Designing a minibinder for an N-acetylmuramoyl-L-alanine amidase

How does a small protein hold on to a surface that is both greasy and polar? This site on N-acetylmuramoyl-L-alanine amidase from Enterobacterales offers aromatic rings and aliphatic side chains, which favor being covered. Among them lie backbone groups and positive charges, which need new partners if their water is taken away. Every structure and outcome here is computed, and none rests on a binding measurement.

The target sequence is: MRRFFWLVAAALLLAGCAGEKGIVEKEGYQLDTRRQAQAAYPRIKVLVIHYTADDFDSSLATLTDKQVSSHYLVPAVPPRYNGKPRIWQLVPEQELAWHAGISAWRGATRLNDTSIGIELENRGWQKSAGVKYFAPFEPAQIQALIPLAKDIIARYHIKPET

The starting binder is: MSKKIKFEFVDDSGEVIKKVEANPEEISKSLESFIKLVEQLKDIDLYVIPILNEKGEVIALLISEPEE

This is the structural model for those sequences.
């Protein structure tokens, strides 16, 4: 009974700091967010997945240099820490990443401005017995990619083009 | 489950020049890795459009929520 009372009391104290619903307190001003415009839309409209055609260290160096970038780089076999595969975030999602060579897709003139870019580390095109094939995406890479892609899609409500 | 995959072909400027729909079994073995990836993403309710250049090489995947 006392432990339950303390949990309720702690919740009430935290709620007491929340303020009026739809009113956000800042240092030196308030925001009234109770009215929202209808002519508002997400800037991010597309999630784009590329492949590096290079190993991890070379890809990381390229994607952190001055010419090109992506928001995320997924290793071919992501190392695991605390039971989770590690993905590299190279650009915060608020910032533009430079996806060299893909700028006018589907009538968009500034794809880099409206997309989140993911690079998958992959060796790329290979040959075996004279037959050209694309290197496999390892199961561990795909398992790491999936929750990241779902989070991004949900975050921006990315819809198919109509 | 075998579902058709929509592909878009783009020119060097990135303009869509052709849209093709095909069953996975009809697609070149050279693209098997991409088809497996596309199918795995579709199995978790993502809509996926592979983008190809005029040589038939996949250059990107476009990912979105499923169509309503």
């Amino acid at each position: 009974m006392r432990r339950f009372f303390w949990l309720v009391a702690a919740a009430l104290l935290l709620a007491g700091c929340a303020g009026e619903k739809g009113i956000v307190e800042k240092e030196g001003y308030q925001l009234d967010t109770r009215r929202q415009a209808q002519a508002a839309y997400p800037r991010i409209k597309v999630l784009v997945i590329h492949y590096t055609a290079d190993d991890f260290d070379s890809s990381l160096a390229t994607l952190t240099d001055k010419q090109v970038s992506s928001h995320y780089l997924v290793p071919a076999v992501p190392p695991r820490y605390n039971g989770k595969p590690r993905i590299w975030q190279l650009v915060p999602e608020q910032e533009l990443a430079w996806h060299a060579g893909i700028s006018a897709w589907r009538g968009a003139t500034r794809l880099n401005d409206t997309s989140i870019g993911i690079e998958l580390e992959n060796r790329g095109w290979q040959k075996s017995a004279g037959v050209k094939y694309f290197a496999p995406f390892e199961p561990a890479q795909i398992q790491a990619l999936i929750p990241l892609a779902k989070d991004i899609i949900a975050r921006y409500h990315i819809k198919p083009e109509t | 489950m075998s579902k058709k995959i929509k592909f878009e072909f783009v020119d060097d400027s990135g303009e869509v020049i052709k849209k093709v729909e095909a069953n996975p079994e009809e697609i070149s073995k050279s693209l098997e890795s991409f088809i497996k990836l596309v199918e795995q993403l579709k199995d978790i309710d993502l809509y996926v459009i592979p983008i190809l250049n005029e040589k038939g090489e996949v250059i990107a995947l476009l990912i979105s929520e499923p169509e309503e």

At the start, the binder's fourth strand pairs with the target's backbone at Leu47 and Ile49, while its first helix lies against the target's Phe134, Phe137, Ile142 and Ile146. Each design is made from the baseline, the best so far, and its substitutions are carried forward only if it improves on that baseline.

What happens with isoleucine in place of Leu61, in the binder's fourth strand? By the model, the design is far less likely to bind. Leu61 makes a backbone hydrogen bond with the target's Ile49, whereas the variant cannot be placed reliably on the target. Isoleucine branches closer to the backbone and may fit poorly here, but there are no dependable contacts to confirm that.

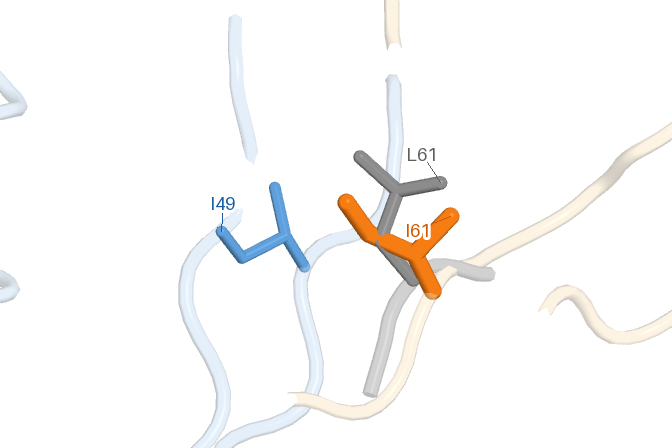
Isoleucine in place of Leu61 beside the target's Ile49, with the old side chain gray, the new one orange and the target blue. In every panel, a dashed line is a polar contact in that particular model; the text goes by what most predictions agree on, which may be fewer bonds.

How about valine in place of Pro66, in the binder's tail? Binding becomes much less likely in the model. Proline only grazes the target's Pro160, and valine finds no lasting partner. Elsewhere the binder's Ser30, Leu46 and Ser64 lose their packing against the target's Trp125, Lys150 and Ile158, respectively, which suggests an effect on how the whole binder sits.

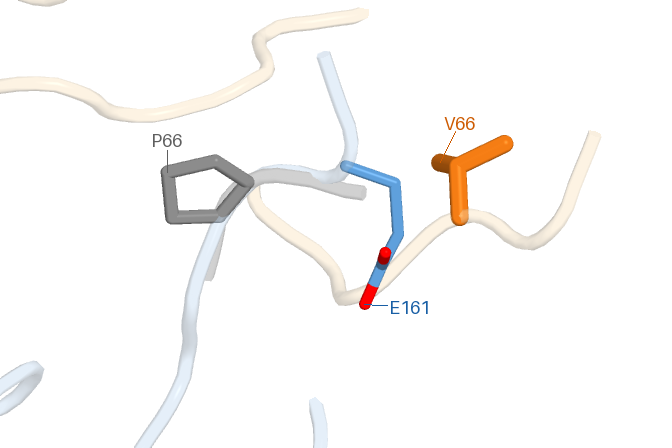
Valine in place of Pro66 near the target's Glu161, with the old binder laid onto the new pose.

What of two loop substitutions, isoleucine in place of Leu31 and glutamine in place of Glu65? The model finds this design far less likely to bind. Position 31 still meets the target's Trp125. Glutamine, however, keeps only a contact with the target's Ile158, giving up glutamate's backbone hydrogen bond to that residue, its salt bridge with Lys159 and its packing against Ile153 and His157. The missing charge is a plausible cause, though the pair does not isolate it.

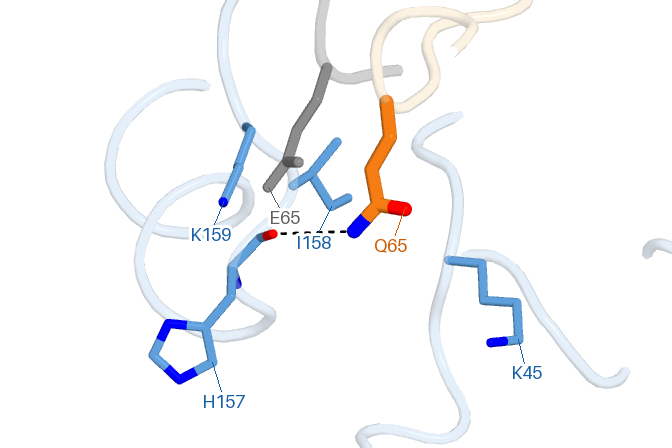
Glutamine in place of Glu65 near the target's His157, Ile158 and Lys159, with the old binder laid onto the new pose.

What does lysine in place of Ile59 do in the fourth strand? It sharply lowers the modelled likelihood of binding. Isoleucine lightly brushes the target's His50, Tyr51, Ile102 and Trp105, and with lysine no trustworthy complex emerges. A charge may be costly in such largely nonpolar surroundings.

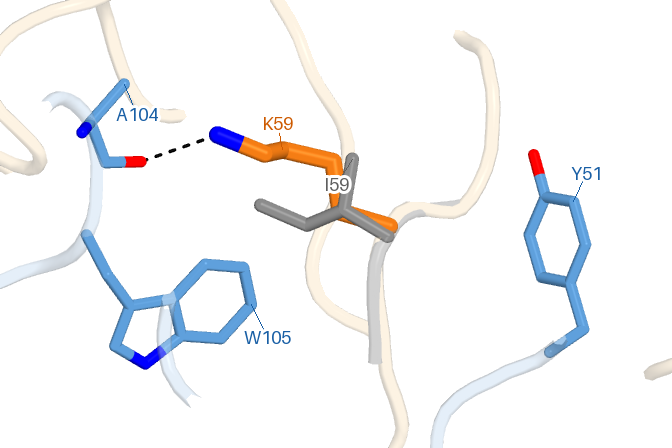
Lysine in place of Ile59, with the target's Tyr51, Ala104 and Trp105.

And alanine in place of Leu37 in the helix, with aspartate in place of Glu65 in the tail? This design is far less likely to bind, by the model, and its placement is uncertain. Leu37 covers the target's Phe137 and Ile142, and Glu65 reaches the target's Lys159. Both replacements are shorter, so either might leave its partners out of reach.

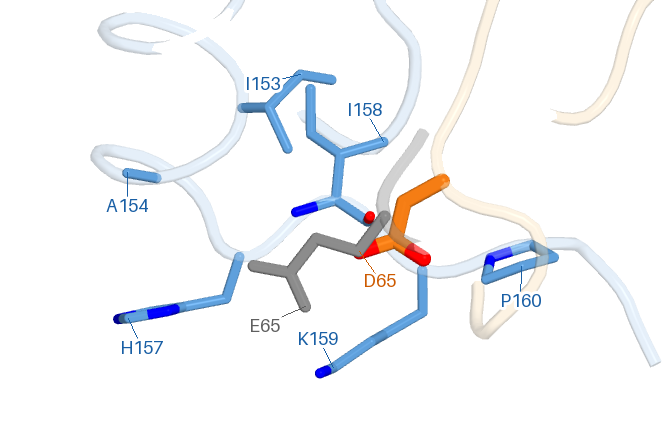
Aspartate in place of Glu65 near the target's Ile158 and Lys159, with the variant laid onto the earlier pose.

Does tyrosine in place of Glu15, in a binder loop, matter? It does, and the model makes binding much less likely. Glutamate skims the target's Ala104, while tyrosine holds nothing steadily. The binder also loses Leu31's contact with the target's Trp125, a hydrogen bond to the target's Ala135 and packing against its Lys150. The local contacts do not explain these distant losses.

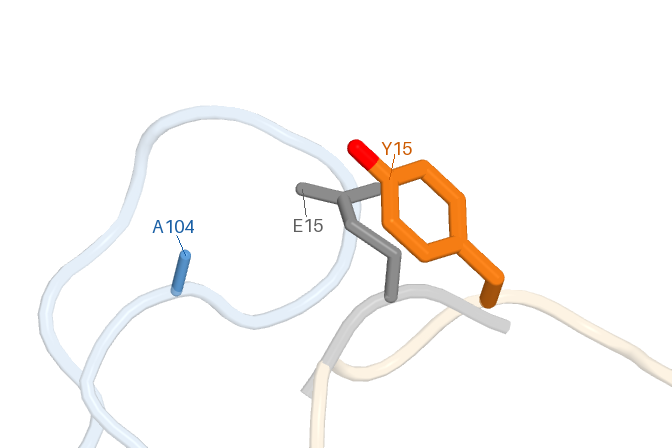
Tyrosine in place of Glu15 beside the target's Ala104.

What if the first strand carries serine in place of Glu8 and methionine in place of Val10? By the model, the design is about as likely to bind, so the baseline stays. Serine gives up the salt bridge with the target's Arg106. Methionine rests against the target's Trp105 as valine does, although the binder's Leu62 loses touch with that ring. The salt bridge appears dispensable, at least alongside methionine.

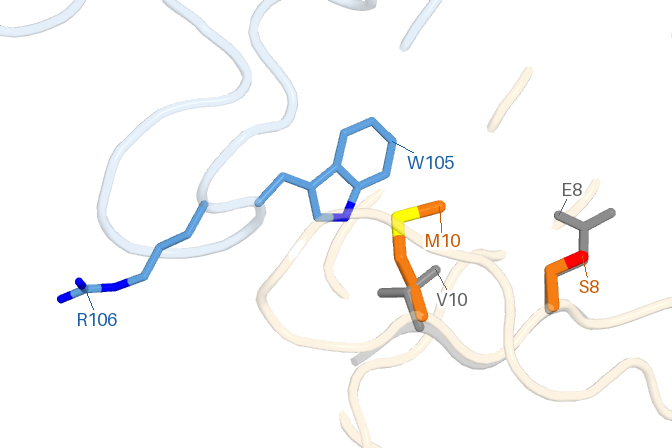
Serine in place of Glu8 and methionine in place of Val10, with the target's Trp105 and Arg106.

Back in the tail, how does lysine in place of Pro66 fare? The predicted chance of binding is essentially unchanged, and lysine is not kept. Like valine, it loses proline's faint contact with the target's Pro160, and the binder's Leu46 leaves the target's Lys150. The other contacts that valine disturbs survive, so the trouble with valine probably goes beyond the removal of proline.

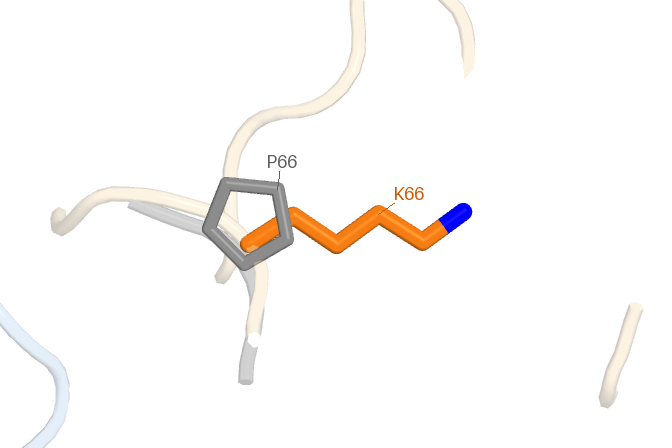
Lysine in place of Pro66, with no target residue close enough to draw.

What about threonine in place of Glu8, alone in the first strand? Here the model judges binding far less likely. Glutamate pairs with the target's Arg106, and the threonine design has no reliable placement. Serine also lacks that salt bridge, so charge is an incomplete explanation. Threonine's branching may matter, or methionine may compensate in the serine design.

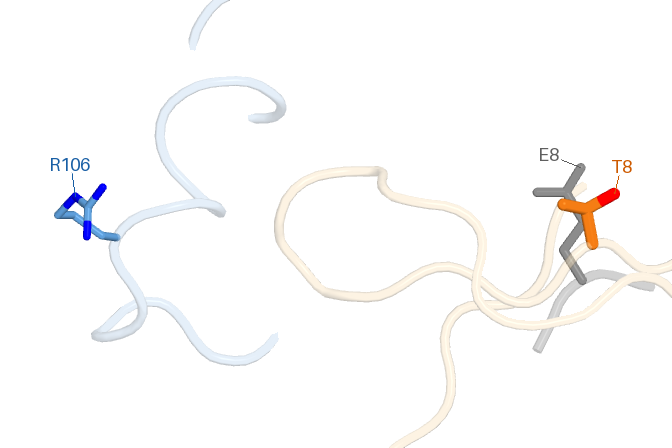
Threonine in place of Glu8 beside the target's Arg106.

What comes of arginine in place of Leu31, in the loop before the helix? The result is much less likely to bind, according to the model. Leucine lies against the target's Trp125, while arginine settles on nothing, and the binder's hydrogen bonds to the target's Ala135 and Tyr51 disappear. A compact nonpolar side chain on that ring may help steady the surrounding interface.

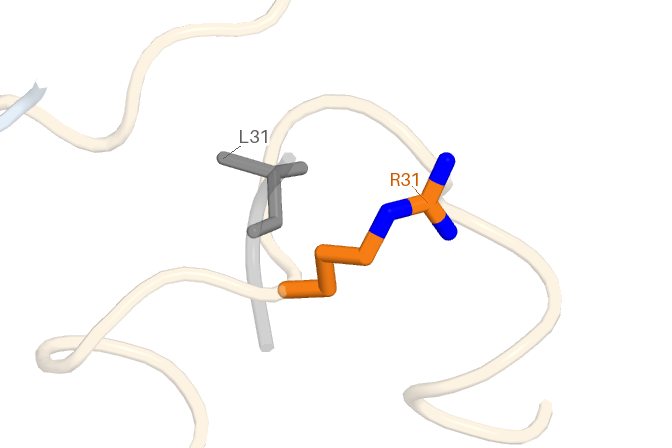
Arginine in place of Leu31, with the old binder laid onto the new pose and no target residue close enough to draw.

How does the binder respond to lysine in place of Gln40 in the helix and leucine in place of Ile63 in the fourth strand? It is more likely to bind, by the model, and both substitutions enter the baseline. Lysine keeps glutamine's contact with the target's Ile142. Leucine keeps the backbone hydrogen bond to the target's Leu47 and the packing against Leu47 and Ile49, but leaves Ile153. The binder's Leu61 now packs against the target's Ile49, while the binder's Leu46 and Glu65 stop packing against the target's Ile153 and Ile158, respectively. A closer fit between the strands may outweigh those losses, though neither substitution can take the credit alone.

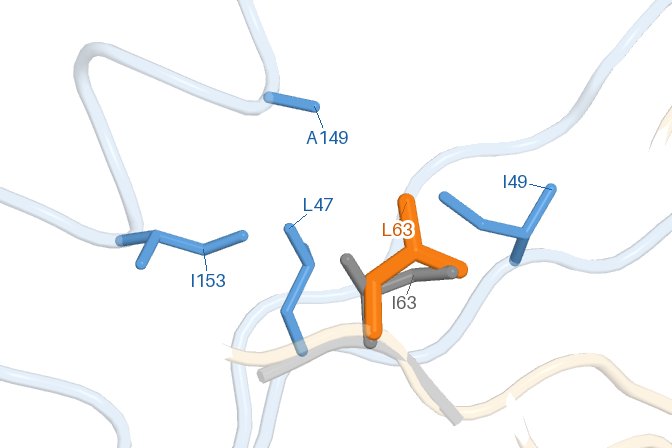
Leucine in place of Ile63 among the target's Leu47, Ile49, Ala149 and Ile153.

On this baseline, what does isoleucine in place of Leu61 do? The model rates it less likely to bind, a milder setback than before. Both side chains lie against the target's Ile49 with the backbone hydrogen bond intact, and the binder's Glu65 regains its packing against the target's Ile158. These contacts do not account for the decline.

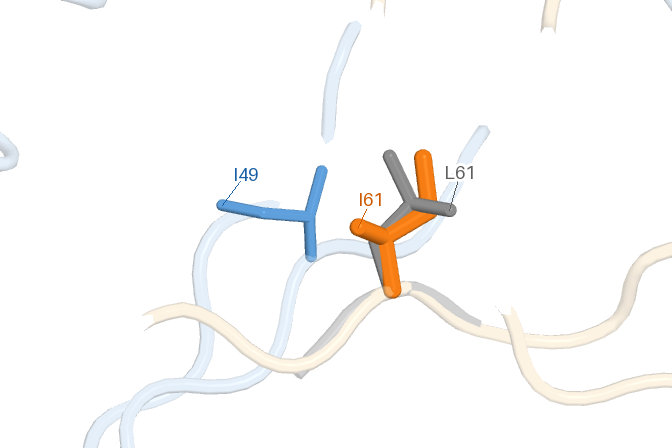
Isoleucine in place of Leu61 against the target's Ile49.

What follows from tyrosine in place of Phe9, in the first strand, with proline in place of Ala60, in the fourth? Predicted binding becomes far less likely. Phe9 has no steady target partner, Ala60 touches the target's Trp105, and the variant yields no dependable complex. Proline lacks an amide hydrogen and tends to distort strands, making it the likelier culprit, but tyrosine is not cleared.

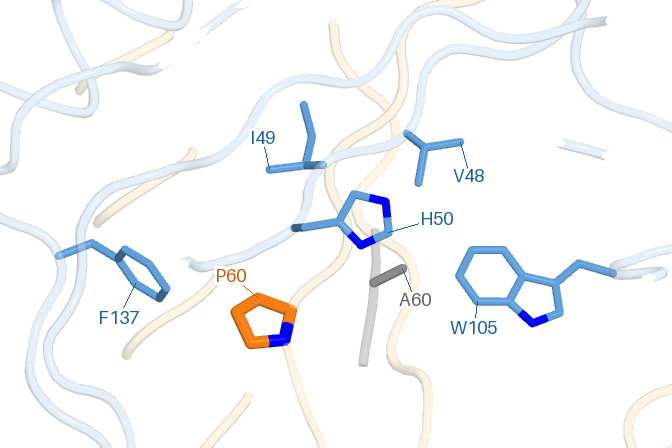
Proline in place of Ala60 near the target's Val48, Ile49 and Trp105, with the variant laid onto the earlier pose.

In the loops, what about alanine in place of Val16 with leucine in place of Glu57? By the model, this pair is much less likely to bind. Alanine loses valine's slight contact with the target's Arg106. Leucine packs against the target's Trp125, where glutamate only brushes that ring and Lys132. Removing a negative charge near lysine may cost more than the packing returns, or the smaller alanine may loosen its loop.

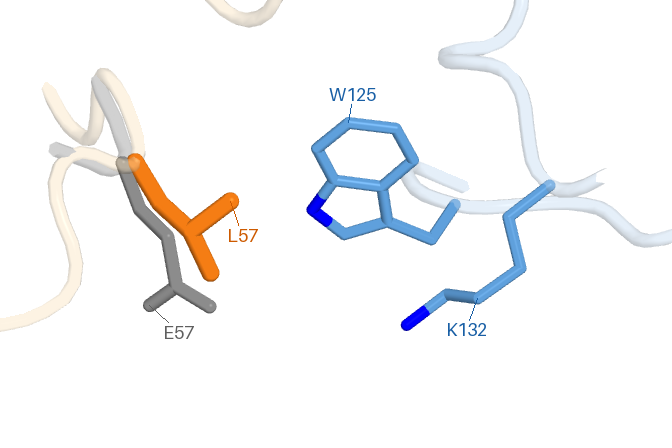
Leucine in place of Glu57, with the target's Trp125 and Lys132.

What if the helix has glutamate in place of Leu37 and methionine in place of Leu41? The computed likelihood of binding falls steeply. Position 37 keeps the target's Ile142 but trades Phe137 for Pro139, and methionine firms up a faint contact with the target's Ile146. The binder's Phe34 gains the target's Ile142, yet the preceding loop loses its hold on the target's Trp125 and Phe134. A carboxylate on this oily patch may displace the helix, although methionine could contribute.

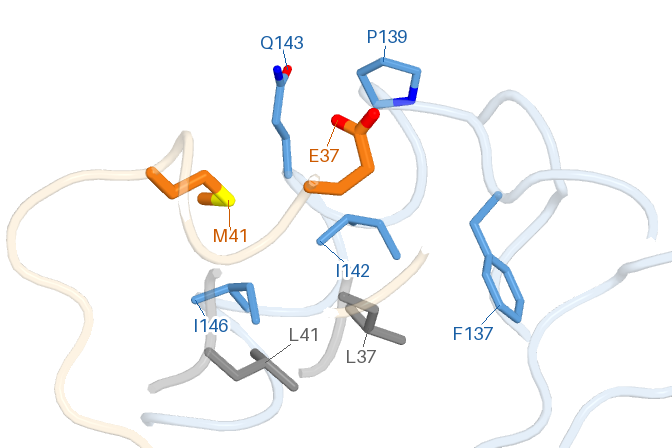
Glutamate in place of Leu37 and methionine in place of Leu41 near the target's Phe137, Ile142 and Ile146, with the old binder laid onto the new pose.

How do glutamine in place of Gly14 and threonine in place of Ser30, both in loops, turn out? They leave the design far less likely to bind in the model. Where glycine makes only glancing contacts, glutamine lies against the target's Trp105 and hydrogen bonds to its backbone. Threonine, however, scarcely reaches the target's Trp125 and loses serine's backbone bond to Phe134, and the binder's Val58 loses its bond to the target's Tyr51. The losses seem to outweigh the gain.

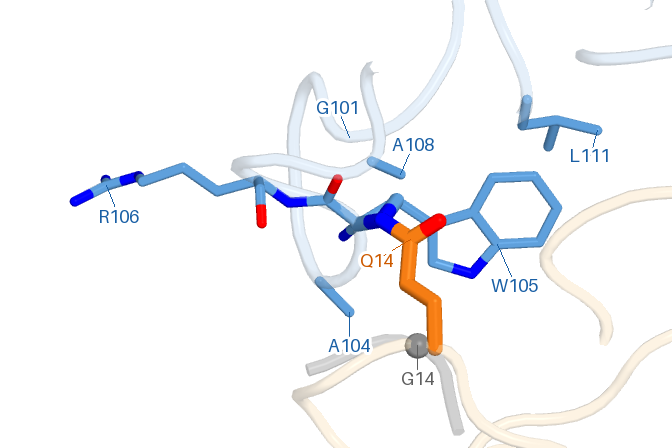
Glutamine in place of Gly14, with the target's Ala104, Trp105 and Arg106.

What does alanine in place of Ile44 do, toward the end of the helix? The model finds the design more likely to bind, and it becomes the baseline. Isoleucine packs against the target's Ile146 and Lys150. Alanine still meets Ile146, and its backbone now accepts a hydrogen bond from Lys150. The smaller side chain plausibly gives that lysine room to reach the carbonyl.

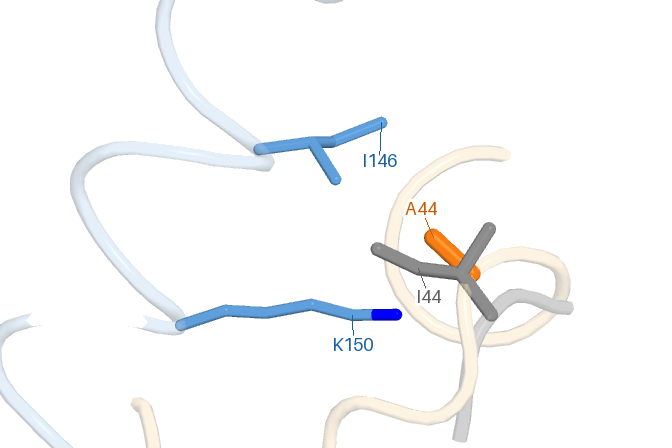
Alanine in place of Ile44, with the target's Ile146 and Lys150.

What of asparagine in place of Ser13, in a loop, together with isoleucine in place of Leu61? Binding is about equally likely, by the model, and neither is carried forward. Serine grazes the target's Ser103 and Ala104, and asparagine only Ala104. Position 61 keeps both its hydrogen bond and its packing with the target's Ile49.

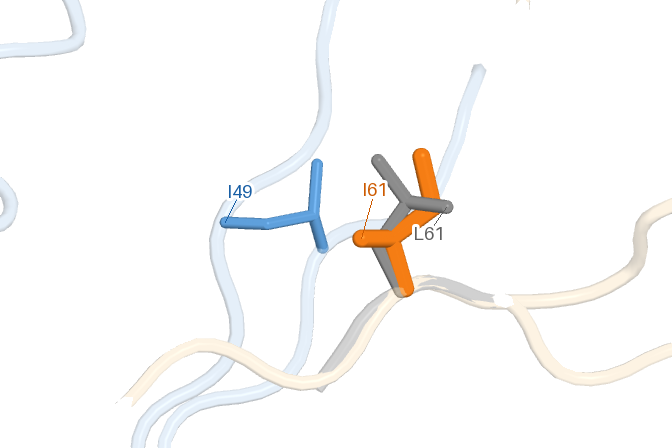
Isoleucine in place of Leu61 next to the target's Ile49.

And isoleucine in place of Leu61 by itself, on the same baseline? The model sees no real change in the likelihood of binding, so leucine stays. Contacts with the target's Ile49 are again preserved. One substitution is thus very harmful, harmful or neutral depending on the baseline, perhaps because a better seated binder tolerates a change of shape more easily.

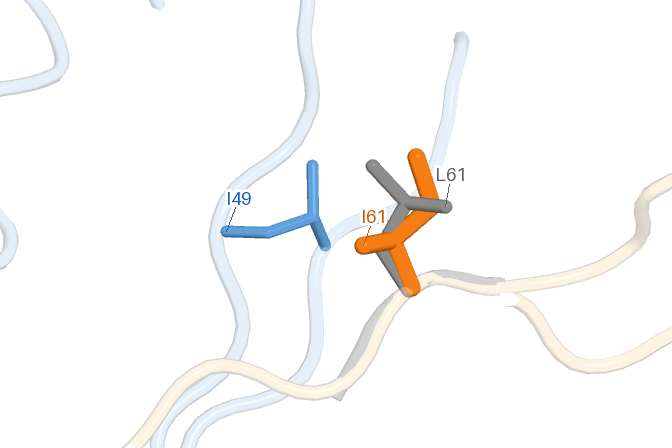
Isoleucine in place of Leu61, shown with the target's Ile49.

The best design overall has lysine in place of Gln40, alanine in place of Ile44 and leucine in place of Ile63. By the model, it is far more likely to bind than the starting binder, and its interface is predicted with confidence.

Its sequence is: MSKKIKFEFVDDSGEVIKKVEANPEEISKSLESFIKLVEKLKDADLYVIPILNEKGEVIALLLSEPEE

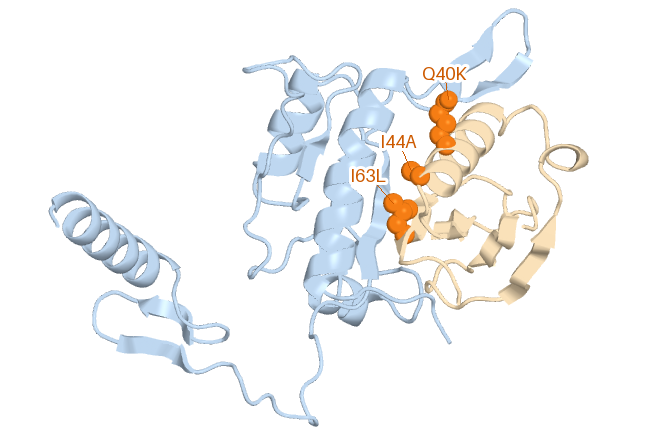
The whole final complex, with the target pale blue, the binder pale orange and the side chains that differ from the start as orange spheres.

So what does this target want from a binder? The predictions favor a strand that pairs with the target's backbone at Leu47 and Ile49, with leucines at binder positions 61 to 63 covering those residues, Val48 and Trp105. Beside it they favor a helix that sets the aromatic Phe34 and aliphatic Leu37 on the patch formed by the target's Tyr51, Phe134, Phe137 and Ile142, while the binder's Ser33 bonds to the target's backbone. Position 44 does better with small alanine than with isoleucine, and lysine at 40 is favored in company with leucine at 63.

At the edges, the predictions favor keeping the binder's Ser30 and Leu31 against the target's Trp125, and its Glu57 and Glu65 opposite the target's Lys132 and Lys159. They disfavor positive charge at binder positions 31 and 59, as well as threonine at 8, tyrosine at 15 and valine at 66. Less certainly, because the evidence comes from paired substitutions, they disfavor proline in the pairing strand, a small or charged residue at 37, and a shorter or neutral one at 65. They also give little reward for a new contact that comes at the expense of existing backbone hydrogen bonds.